Student: The target is a heme oxygenase from Kordia, and the site lies mostly along its helices.

The target sequence: MNLLQRIKEETKTNHQNVEKVLVEELKNLASLDAYASLLERLHAFYNPIEKKLQTKIKASVIPDISARQHVENLRKDIEIIRKNAVVTNETTSTVHIENTSYALGVLYVIEGSTLGGQIITKMLDKHLSVSTINANNYFNSYGDNTPEMWSKFKNYVLNPTLKIDQELMIQGAKDIFASLQNHLLQTKS

The starting antibody Fv: VH: QVQLVQSGAEVKKPGSSVKVSCKASGGDFRFYEFSWVRQAPGQGLEWMGRIYPILRLINYAQKFQGRVTITADESTSTAYMELSSLRSEDTAVYYCASLYVYSKSKSDPSEIWGQGTMVTVSS VL: DIQMTQSPSSLSASVGDRVTITCRASQGIKNFFAWYQQKPGKAPKLLIYDASKLQTGVPSRFSGSGSGTDFTFTISSLQPEDIATYYCQQDKNLPITFGGGTKVEIK

Structure prediction before any mutation:
């Protein structure tokens, strides 16, 4: 069983728990303003995490790390919906990213979350028409390139010359799943 | 090229259950949407439900809520539909249909149907 | 549930005729609408999606129009191989629903 098969199996329950919370919120959105509020909560969660990932993960490990940024898309979508909104709140990270292997686990979850993005965008478009106003930048981030971006990420992580501490990587993935679930539940209005 | 192959015809007694399989070949199974549609003899099409395996998102038509279970097994690239408490009115051809979410080719069909599975419910 | 009322339920026409089928949704569905063809003993085949977009490989004699609640399907010149039942379908709201079908036959 390779590292990616192991991490998928060992984080299965954590993944399912977060997915249930997020999908339930998405299904119950009644307005674009409610959607923008969800995006602000996601921005508050991911902003400090993404900043840390960009410093802890070097291009020698993930050659395209600079292309794997999503927080700006959250800001763009919020500003489209709430014209002249300022998305500025700095928050304390709920995960402590001090090691590259741990950081790769966090990035695994973030990159894996893009895989359902076009399905989520389709769901939002039926009732909120987010694509019509170009407020689909976060969930439809990589667009049709999503399978390619995921394949490249997997290949980087499975490079045999890369010495990854598997336990730390798995722990990073578990921690971000748990932290995101708690964040969504605690910030629900 | 994607293909959907369904399990064979079944004859069932009232009150029993049936589980129809739909095996996908080609592509990444996680990026498919799977729908189940049935057609009673001489009748129209009736949507039963769908699954998005990547999100574990399942939707059921209210009519079948409580009797239908739709699942997907990524390891075998197979979607399943199980219908319980069968009645004679459940006699129909059961189709699976699939849509690949991330199609990059304009020349490939975006929606593929299985061959159908005849389920006959008789006492 | 969104009811899809399809007309006519059957029709008979000659080769070369223009054939028109209509479908009305019980509430607005924008362009989340499709047309399917089903030949006897076969699975349905998608012809038109998003109300008016022709699926790859479908002959250009088939077309669709409409939005909102009223939709039209046209075969510009009926061919012998077009003998089938045609179904409209909405996927704006769950459950996904189909029209009752239109059986097209050759005179």
């Amino acid at each position: 069983m390779n590292l990616l098969q192991r991490i998928k199996e060992e984080t299965k329950t954590n993944h399912q728990n977060v997915e249930k919370v997020l999908v339930e919120e998405l299904k119950n959105l009644a307005s674009l303003d409610a959607y923008a509020s969800l995006l602000e909560r996601l921005h508050a969660f991911y902003n400090p995490i993404e900043k840390k990932l960009q410093t802890k993960i070097k291009a020698s490990v993930i050659p395209d790390i600079s292309a794997r940024q999503h927080v700006e898309n959250l800001r763009k979508d919020i500003e489209i919906i709430r014209k002249n909104a300022v998305v500025t709140n700095e928050t304390t990270s709920t995960v402590h990213i001090e090691n590259t292997s741990y950081a790769l686990g966090v990035l695994y979850v973030i990159e894996g979350s893009t895989l359902g993005g076009q399905i989520i965008t389709k769901m939002l478009d039926k009732h909120l028409s987010v694509s019509t106003i170009n407020a689909n930048n976060y969930f439809n981030s990589y667009g049709d390139n999503t399978p390619e971006m995921w394949s490249k990420f997997k290949n980087y992580v499975l490079n045999p010359t890369l010495k990854i501490d598997q336990e730390l990587m798995i722990q990073g993935a578990k921690d971000i799943f748990a932290s995101l679930q708690n964040h969504l539940l605690q910030t629900k209005s | 090229q994607v293909q959907l192959v369904q399990s064979g015809a079944e004859v069932k007694k009232p009150g029993s259950s049936v589980k129809v399989s739909c095996k996908a070949s080609g592509g990444d199974f996680r990026f498919y949407e799977f729908s189940w549609v049935r057609q009673a003899p001489g009748q129209g099409l009736e949507w039963m439900g769908r699954i998005y395996p990547i999100l574990r998102l399942i939707n059921y038509a209210q009519k079948f809520q409580g009797r239908v279970t739709i699942t997907a097994d990524e390891s075998t690239s197979t979607a399943y539909m199980e219908l319980s408490s069968l009645r004679s009115e459940d006699t129909a051809v059961y189709y699976c249909a699939s849509l690949y979410v991330y199609s990059k080719s304009k020349s490939d069909p975006s929606e593929i149907w299985g061959q159908g599975t005849m389920v006959t419910v008789s006492s | 549930d969104i009811q899809m009322t399809q007309s006519p339920s059957s029709l008979s026409a000659s080769v070369g005729d223009r054939v028109t089928i209509t479908c009305r949704a019980s509430q607005g569905i924008k362009n989340f609408f499709a047309w399917y063809q089903q030949k006897p003993g076969k699975a349905p085949k998608l012809l038109i999606y998003d109300a008016s977009k022709l699926q790859t490989g479908v002959p250009s004699r088939f077309s669709g129009s409409g939005s909102g609640t009223d939709f039209t399907f046209t075969i510009s010149s009926l061919q012998p191989e077009d003998i089938a039942t045609y179904y409209c379908q909405q996927d704006k709201n769950l459950p996904i629903t189909f029209g009752g079908g239109t059986k097209v036959e050759i005179k």

Tutor: Every structure and outcome here comes from computation, without experimental confirmation. Numbering runs sequentially along each chain. Antibody residues are marked heavy-chain or light-chain; all others belong to the target.

Student: The first trial puts tyrosine in place of heavy-chain Arg56, which touches Gln16 near Lys12, and histidine in place of heavy-chain Tyr102, which hydrogen-bonds to the Leu115 and Gln118 backbones and lies against Gln118, Thr146 and Pro147. Tell me if this compromises binding.

Tutor: Yes, predicted binding falls far below the start, which remains the reference, our best design so far. The tyrosine reaches Lys8, Lys12, His15 and Gln16, but the histidine only grazes Gln118. The antibody shifts, pulling heavy-chain Leu55 off Ile119 and Ile120, which may explain the loss.

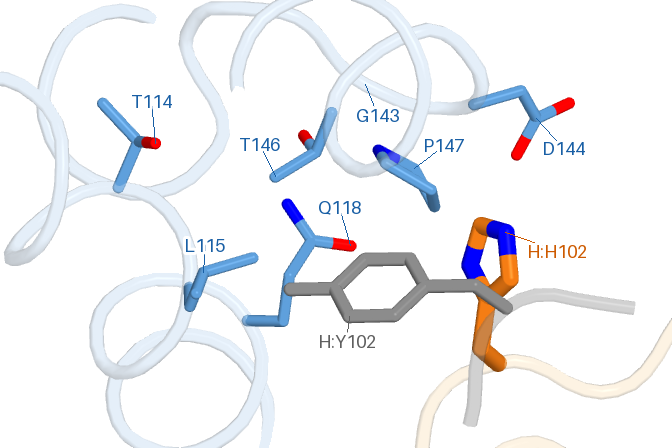
Histidine (orange) in place of heavy-chain Tyr102 (gray), with target Leu115, Gln118 and Pro147 (blue). The close-ups each come from a single predicted structure, whose polar contacts are dashed; the text counts only contacts that most of the models share.

Student: Does glutamate in place of heavy-chain Tyr52, which rests on Ile119, with histidine in place of light-chain Phe32, which rests on Lys126, sacrifice binding strength?

Tutor: Yes, much predicted strength is lost. The glutamate still meets Ile119, while the histidine finds no lasting partner. A charge against that hydrophobic side chain is probably costly, though either mutation could be responsible.

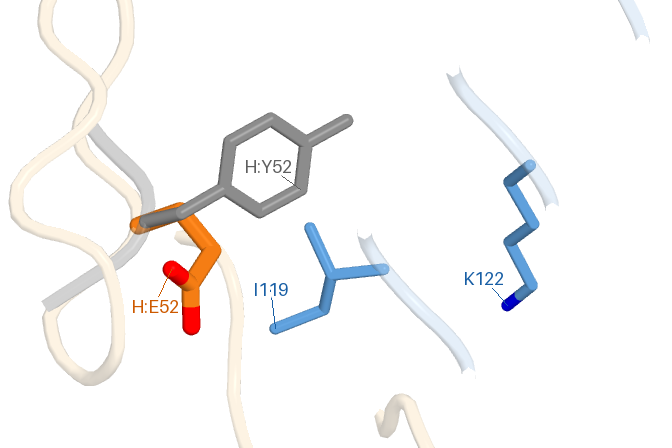
Glutamate in place of heavy-chain Tyr52, with target Ile119 and Lys122.

Student: Heavy-chain Arg30 sits near the like charges of Lys8 and Lys154. How does binding shift, if at all, with glutamate in its place and histidine in place of heavy-chain Tyr102?

Tutor: Predicted binding hardly shifts, so the reference stands. The glutamate makes no steady contact. This time the histidine hydrogen-bonds to Gln118 and keeps the ring's packing, which may be enough.

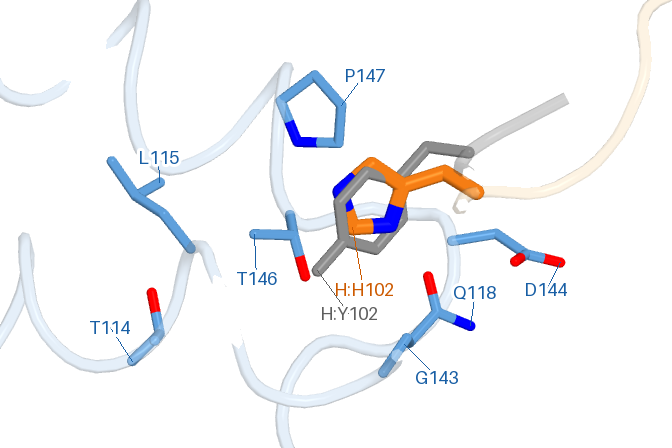
Histidine in place of heavy-chain Tyr102, with target Gln118, Thr146 and Pro147.

Student: Take phenylalanine in place of heavy-chain Tyr52, on Ile119, and alanine in place of heavy-chain Ile54, on Leu115 and Gly116. Tell me plainly whether that helps or harms.

Tutor: It greatly harms predicted binding, and the antibody cannot be placed reliably. Alanine may cover too little hydrophobic surface, but the missing hydroxyl could also matter.

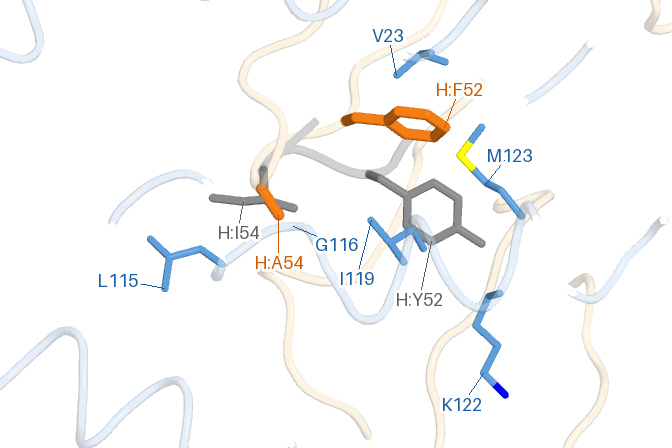
Alanine and phenylalanine in place of heavy-chain Ile54 and Tyr52, with target Leu115, Gly116 and Ile119.

Student: Tell me if binding is compromised by phenylalanine in place of heavy-chain Leu55, against Ile119 and Ile120, plus tyrosine in place of heavy-chain Leu99, which brushes Lys122.

Tutor: Yes, modelled binding weakens. The phenylalanine adds Glu19, Val23 and Gly116, the tyrosine merely brushes Lys122, and heavy-chain Ile54 leaves Gly116. The larger rings may crowd their neighbours.

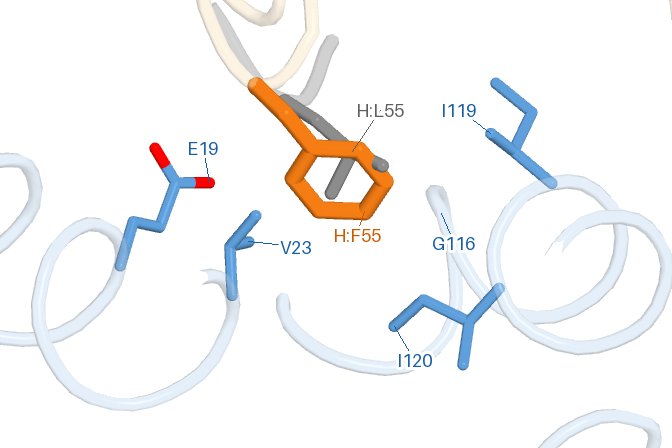
Phenylalanine in place of heavy-chain Leu55, with target Glu19, Val23, Ile119 and Ile120.

Student: Does arginine in place of heavy-chain Glu33, salt-bridged to Lys122, with methionine in place of heavy-chain Ile54, on Leu115 and Gly116, sacrifice strength?

Tutor: Yes, computed strength drops. The methionine touches Leu115 and Ile119, while the arginine sets a positive charge beside Lys122. Trading attraction for repulsion likely contributes.

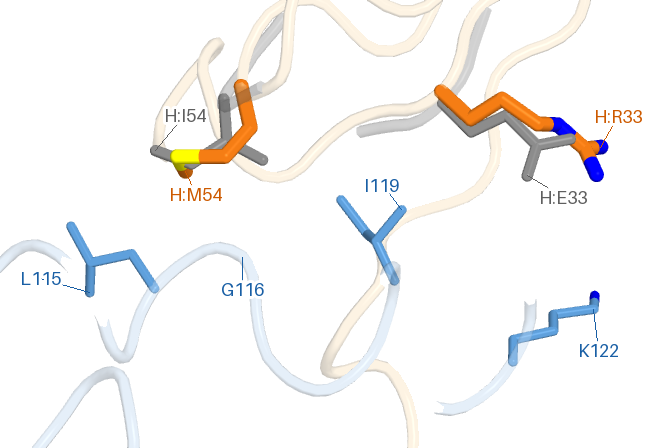
Methionine and arginine in place of heavy-chain Ile54 and Glu33, with target Leu115, Ile119 and Lys122.

Student: How does binding shift with tryptophan in place of heavy-chain Ile54, on Leu115, and serine in place of heavy-chain Tyr102, on Gln118 and Pro147?

Tutor: It is predicted to shift sharply downward, with no dependable pose. Tryptophan may be too bulky, and serine too small to replace a ring.

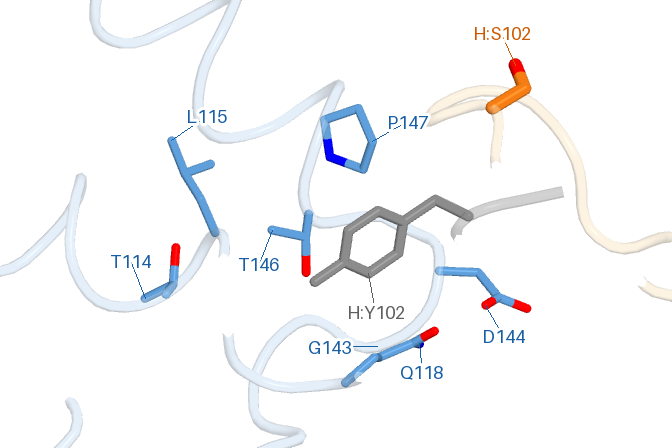
Serine in place of heavy-chain Tyr102, overlaid on the reference pose, with target Gln118 and Pro147.

Student: Does tyrosine in place of heavy-chain Leu55, on Ile119 and Ile120, with asparagine in place of that same heavy-chain Tyr102, help or harm?

Tutor: It harms expected binding severely. No trustworthy arrangement emerges, so crowding at one position and lost packing at the other are only guesses.

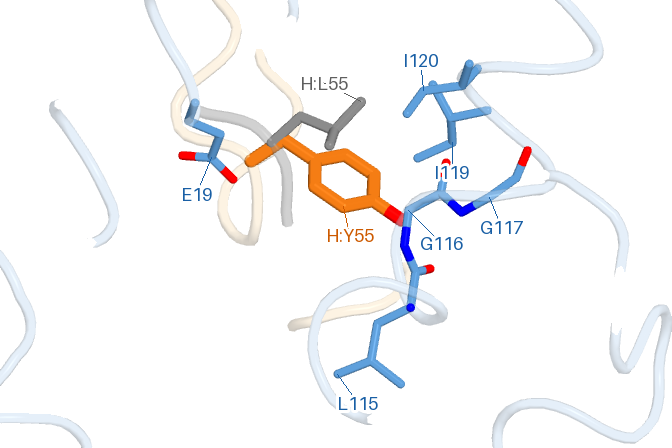
Tyrosine in place of heavy-chain Leu55, overlaid on the reference pose, with target Ile119 and Ile120.

Student: Tell me if arginine in place of heavy-chain Phe31, which covers Leu115 and Pro147, plus threonine in place of heavy-chain Tyr102, compromises binding.

Tutor: Yes, predicted binding suffers badly, and the placement becomes uncertain. Removing both rings around Pro147 plausibly strips away too much packing.

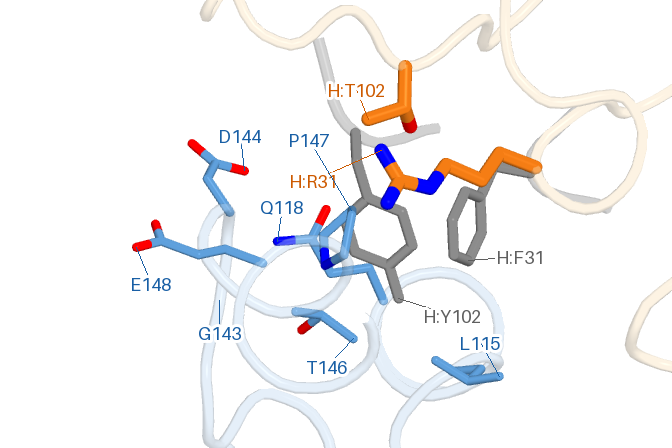
Threonine and arginine in place of heavy-chain Tyr102 and Phe31, overlaid on the reference pose, with target Leu115 and Pro147.

Student: At those same positions, does leucine in place of heavy-chain Phe31, with phenylalanine in place of heavy-chain Tyr102, sacrifice strength?

Tutor: No, predicted strength is roughly preserved, and the reference stays. Leucine keeps Pro147, and phenylalanine nestles against Leu115, Gln118, Thr146 and Pro147. The tyrosine's ring apparently matters more than its hydroxyl.

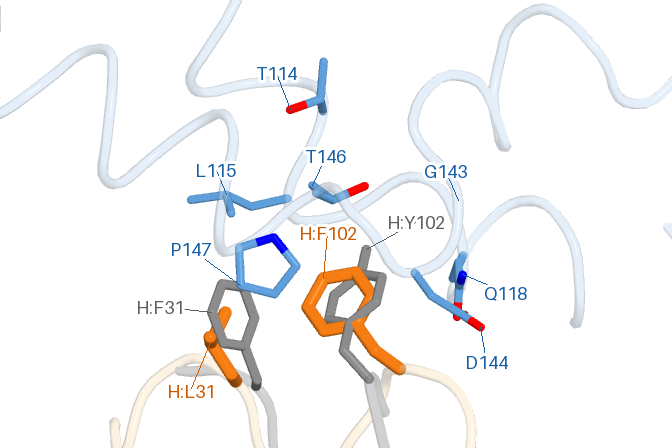
Phenylalanine and leucine in place of heavy-chain Tyr102 and Phe31, with target Leu115, Gln118 and Pro147.

Student: Could you tell me how binding shifts with valine in place of heavy-chain Ile54, on Leu115 and Gly116, and tyrosine in place of heavy-chain Val101, on Ile119?

Tutor: Far downward, by prediction. The valine adds Ile119 and the tyrosine adds Lys122, but the antibody moves, taking heavy-chain Phe31 off Pro147 and heavy-chain Leu55 off Ile119. Perhaps the ring needs more room than there is.

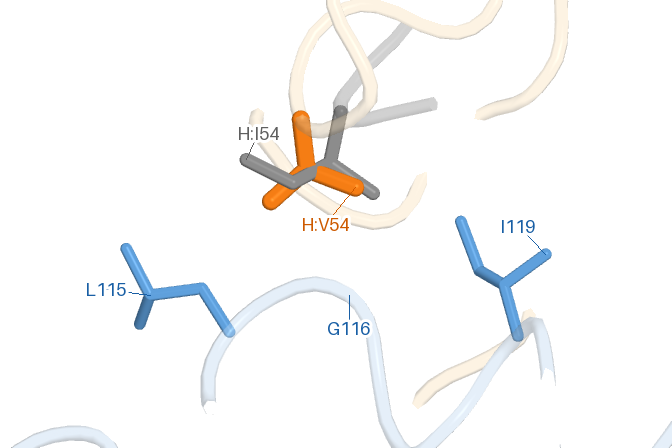
Valine in place of heavy-chain Ile54, with target Leu115, Gly116 and Ile119.

Student: Tell me plainly whether asparagine in place of heavy-chain Tyr52, on Ile119, with histidine in place of heavy-chain Tyr102, on Gln118, helps or harms.

Tutor: It harms modelled binding greatly, leaving no convincing pose. Since this histidine is tolerated in another pairing, suspicion leans toward losing the ring over Ile119.

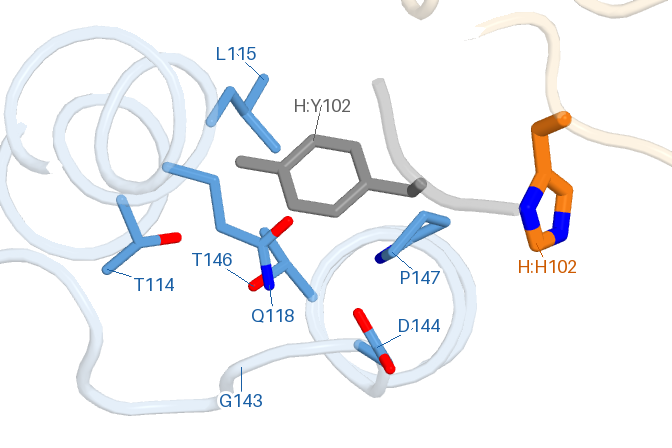
Histidine in place of heavy-chain Tyr102, overlaid on the reference pose, with target Gln118 and Thr146.

Student: Tell me if phenylalanine in place of heavy-chain Arg56, on Gln16, with tryptophan in place of light-chain Phe32, on Lys126, compromises binding.

Tutor: Yes, computed binding is weaker. The phenylalanine meets His15 and Gln16, and the tryptophan spans Lys122 and Lys126. These contacts don't explain the decline.

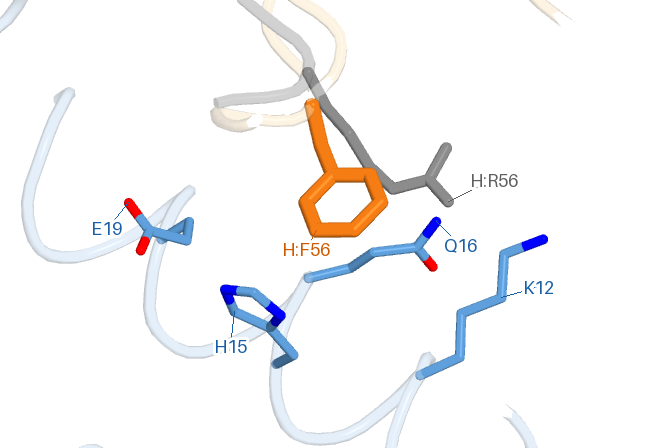
Phenylalanine in place of heavy-chain Arg56, with target Lys12, His15 and Gln16.

Student: Does glutamate in place of heavy-chain Arg30, near Lys8 and Lys154, with tyrosine in place of heavy-chain Arg56, near Lys12 and Gln16, sacrifice strength?

Tutor: No, predicted strength improves, and this becomes the reference. The glutamate hydrogen-bonds to Trp150, and the tyrosine lies along Lys12, His15 and Gln16. Less repulsion and added packing probably help. Neither mutation brings a gain when paired with histidine at heavy-chain 102, and neither is tested alone.

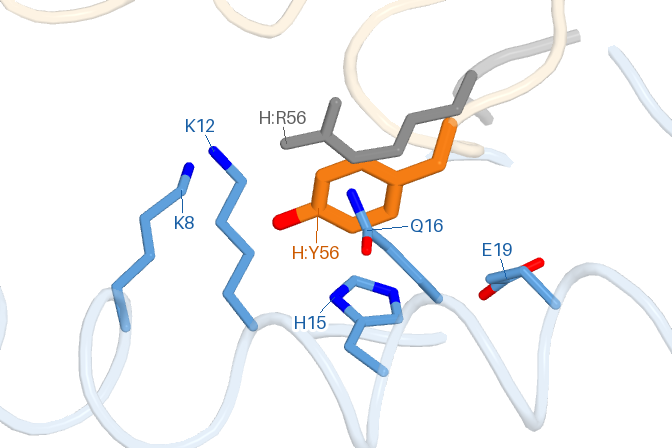
Tyrosine in place of heavy-chain Arg56, with target Lys12, His15 and Gln16.

Student: From that reference, how does binding shift with isoleucine in place of heavy-chain Val101, on Ile119, and phenylalanine in place of heavy-chain Ser110, which has no stable target contact?

Tutor: It shifts upward in the prediction, so both mutations join the reference. The isoleucine stays on Ile119, and the phenylalanine finds no steady target partner. Heavy-chain Lys104 gains a salt bridge to Asp144, and heavy-chain Ser105 hydrogen-bonds to Lys122. Either mutation might settle this loop into a better fit.

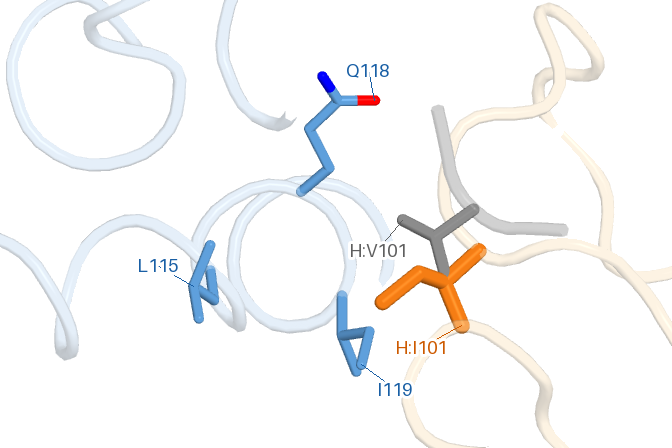
Isoleucine in place of heavy-chain Val101, with target Leu115, Gln118 and Ile119.

Student: Does it help or harm to put glutamate in place of both heavy-chain Asp108, salt-bridged to Lys122 and Lys126, and light-chain Phe32, against Lys126?

Tutor: It harms predicted binding greatly. The light-chain glutamate pairs with Lys126, but the heavy-chain one loses its bridges, and heavy-chain Tyr56 leaves Lys12 and His15. Geometry seems to matter as well as charge.

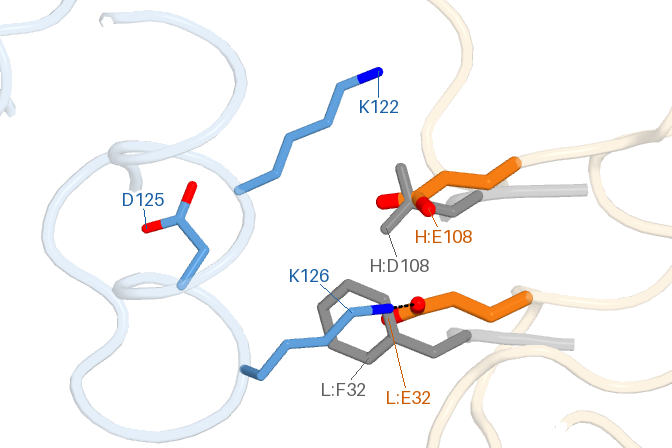
Glutamates in place of heavy-chain Asp108 and light-chain Phe32, with target Lys122, Asp125 and Lys126.

Student: Tell me if histidine in place of heavy-chain Tyr102, still bonded to the Leu115 backbone, with arginine in place of heavy-chain Ser103, which skims Lys122, compromises binding.

Tutor: Yes, expected binding declines. The histidine keeps its packing and hydrogen-bonds to Gln118 instead. The arginine makes a backbone hydrogen bond with Lys122, while heavy-chain Ser105 and Ser107 lose bonds to it, suggesting a disturbed loop.

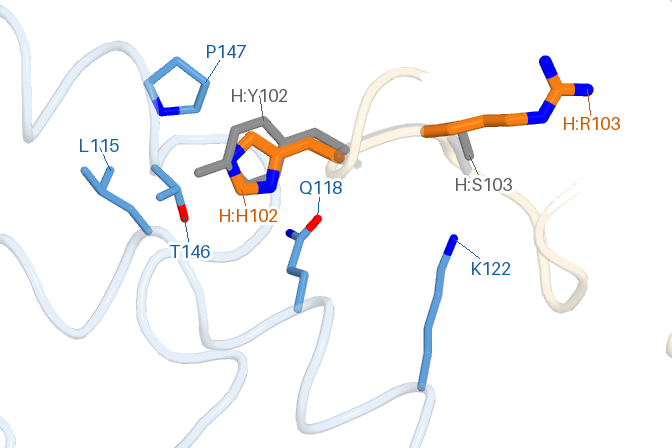
Histidine and arginine in place of heavy-chain Tyr102 and Ser103, with target Gln118, Lys122 and Pro147.

Student: Which design is best overall?

Tutor: The one carrying heavy-chain Glu30, Tyr56, Ile101 and Phe110, which is predicted to bind better than the start.

Its sequence: VH: QVQLVQSGAEVKKPGSSVKVSCKASGGDFEFYEFSWVRQAPGQGLEWMGRIYPILYLINYAQKFQGRVTITADESTSTAYMELSSLRSEDTAVYYCASLYIYSKSKSDPFEIWGQGTMVTVSS VL: DIQMTQSPSSLSASVGDRVTITCRASQGIKNFFAWYQQKPGKAPKLLIYDASKLQTGVPSRFSGSGSGTDFTFTISSLQPEDIATYYCQQDKNLPITFGGGTKVEIK

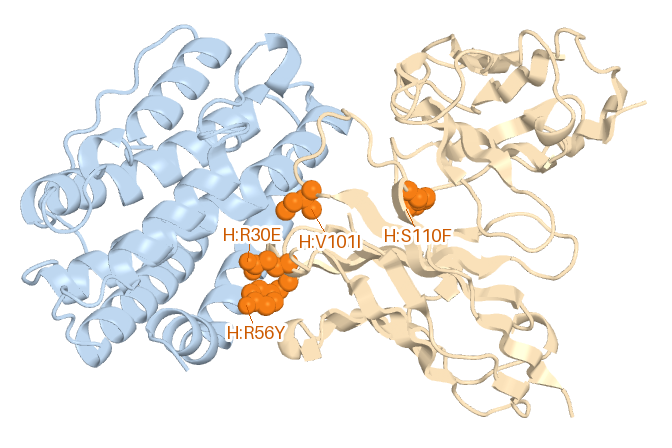
The final complex, with the target pale blue, the antibody pale orange and the mutated side chains as orange spheres.

Student: What does this target want from a binder?

Tutor: The predictions favor hydrophobic cover over Leu115 and Ile119, supplied by heavy-chain Phe31, Tyr52, Ile54, Leu55 and Ile101. They favor a ring at heavy-chain 102, most safely tyrosine or phenylalanine, against Gln118, Thr146 and Pro147, and heavy-chain Tyr56 along Lys12, His15 and Gln16.

The surrounding lysines suit well-placed acids: heavy-chain Glu30 and Glu74 both pair with Lys8 in the final complex, heavy-chain Asp108 with Lys122 and Lys126, and light-chain Asp91 with Lys126.

Because the mutations come in pairs, individual blame is uncertain. Still, the predictions argue against reversing the charge of heavy-chain Glu33, replacing heavy-chain Tyr52 or light-chain Phe32, putting small polar residues at heavy-chain 102, and introducing bulky rings at heavy-chain 54, 55 or 101.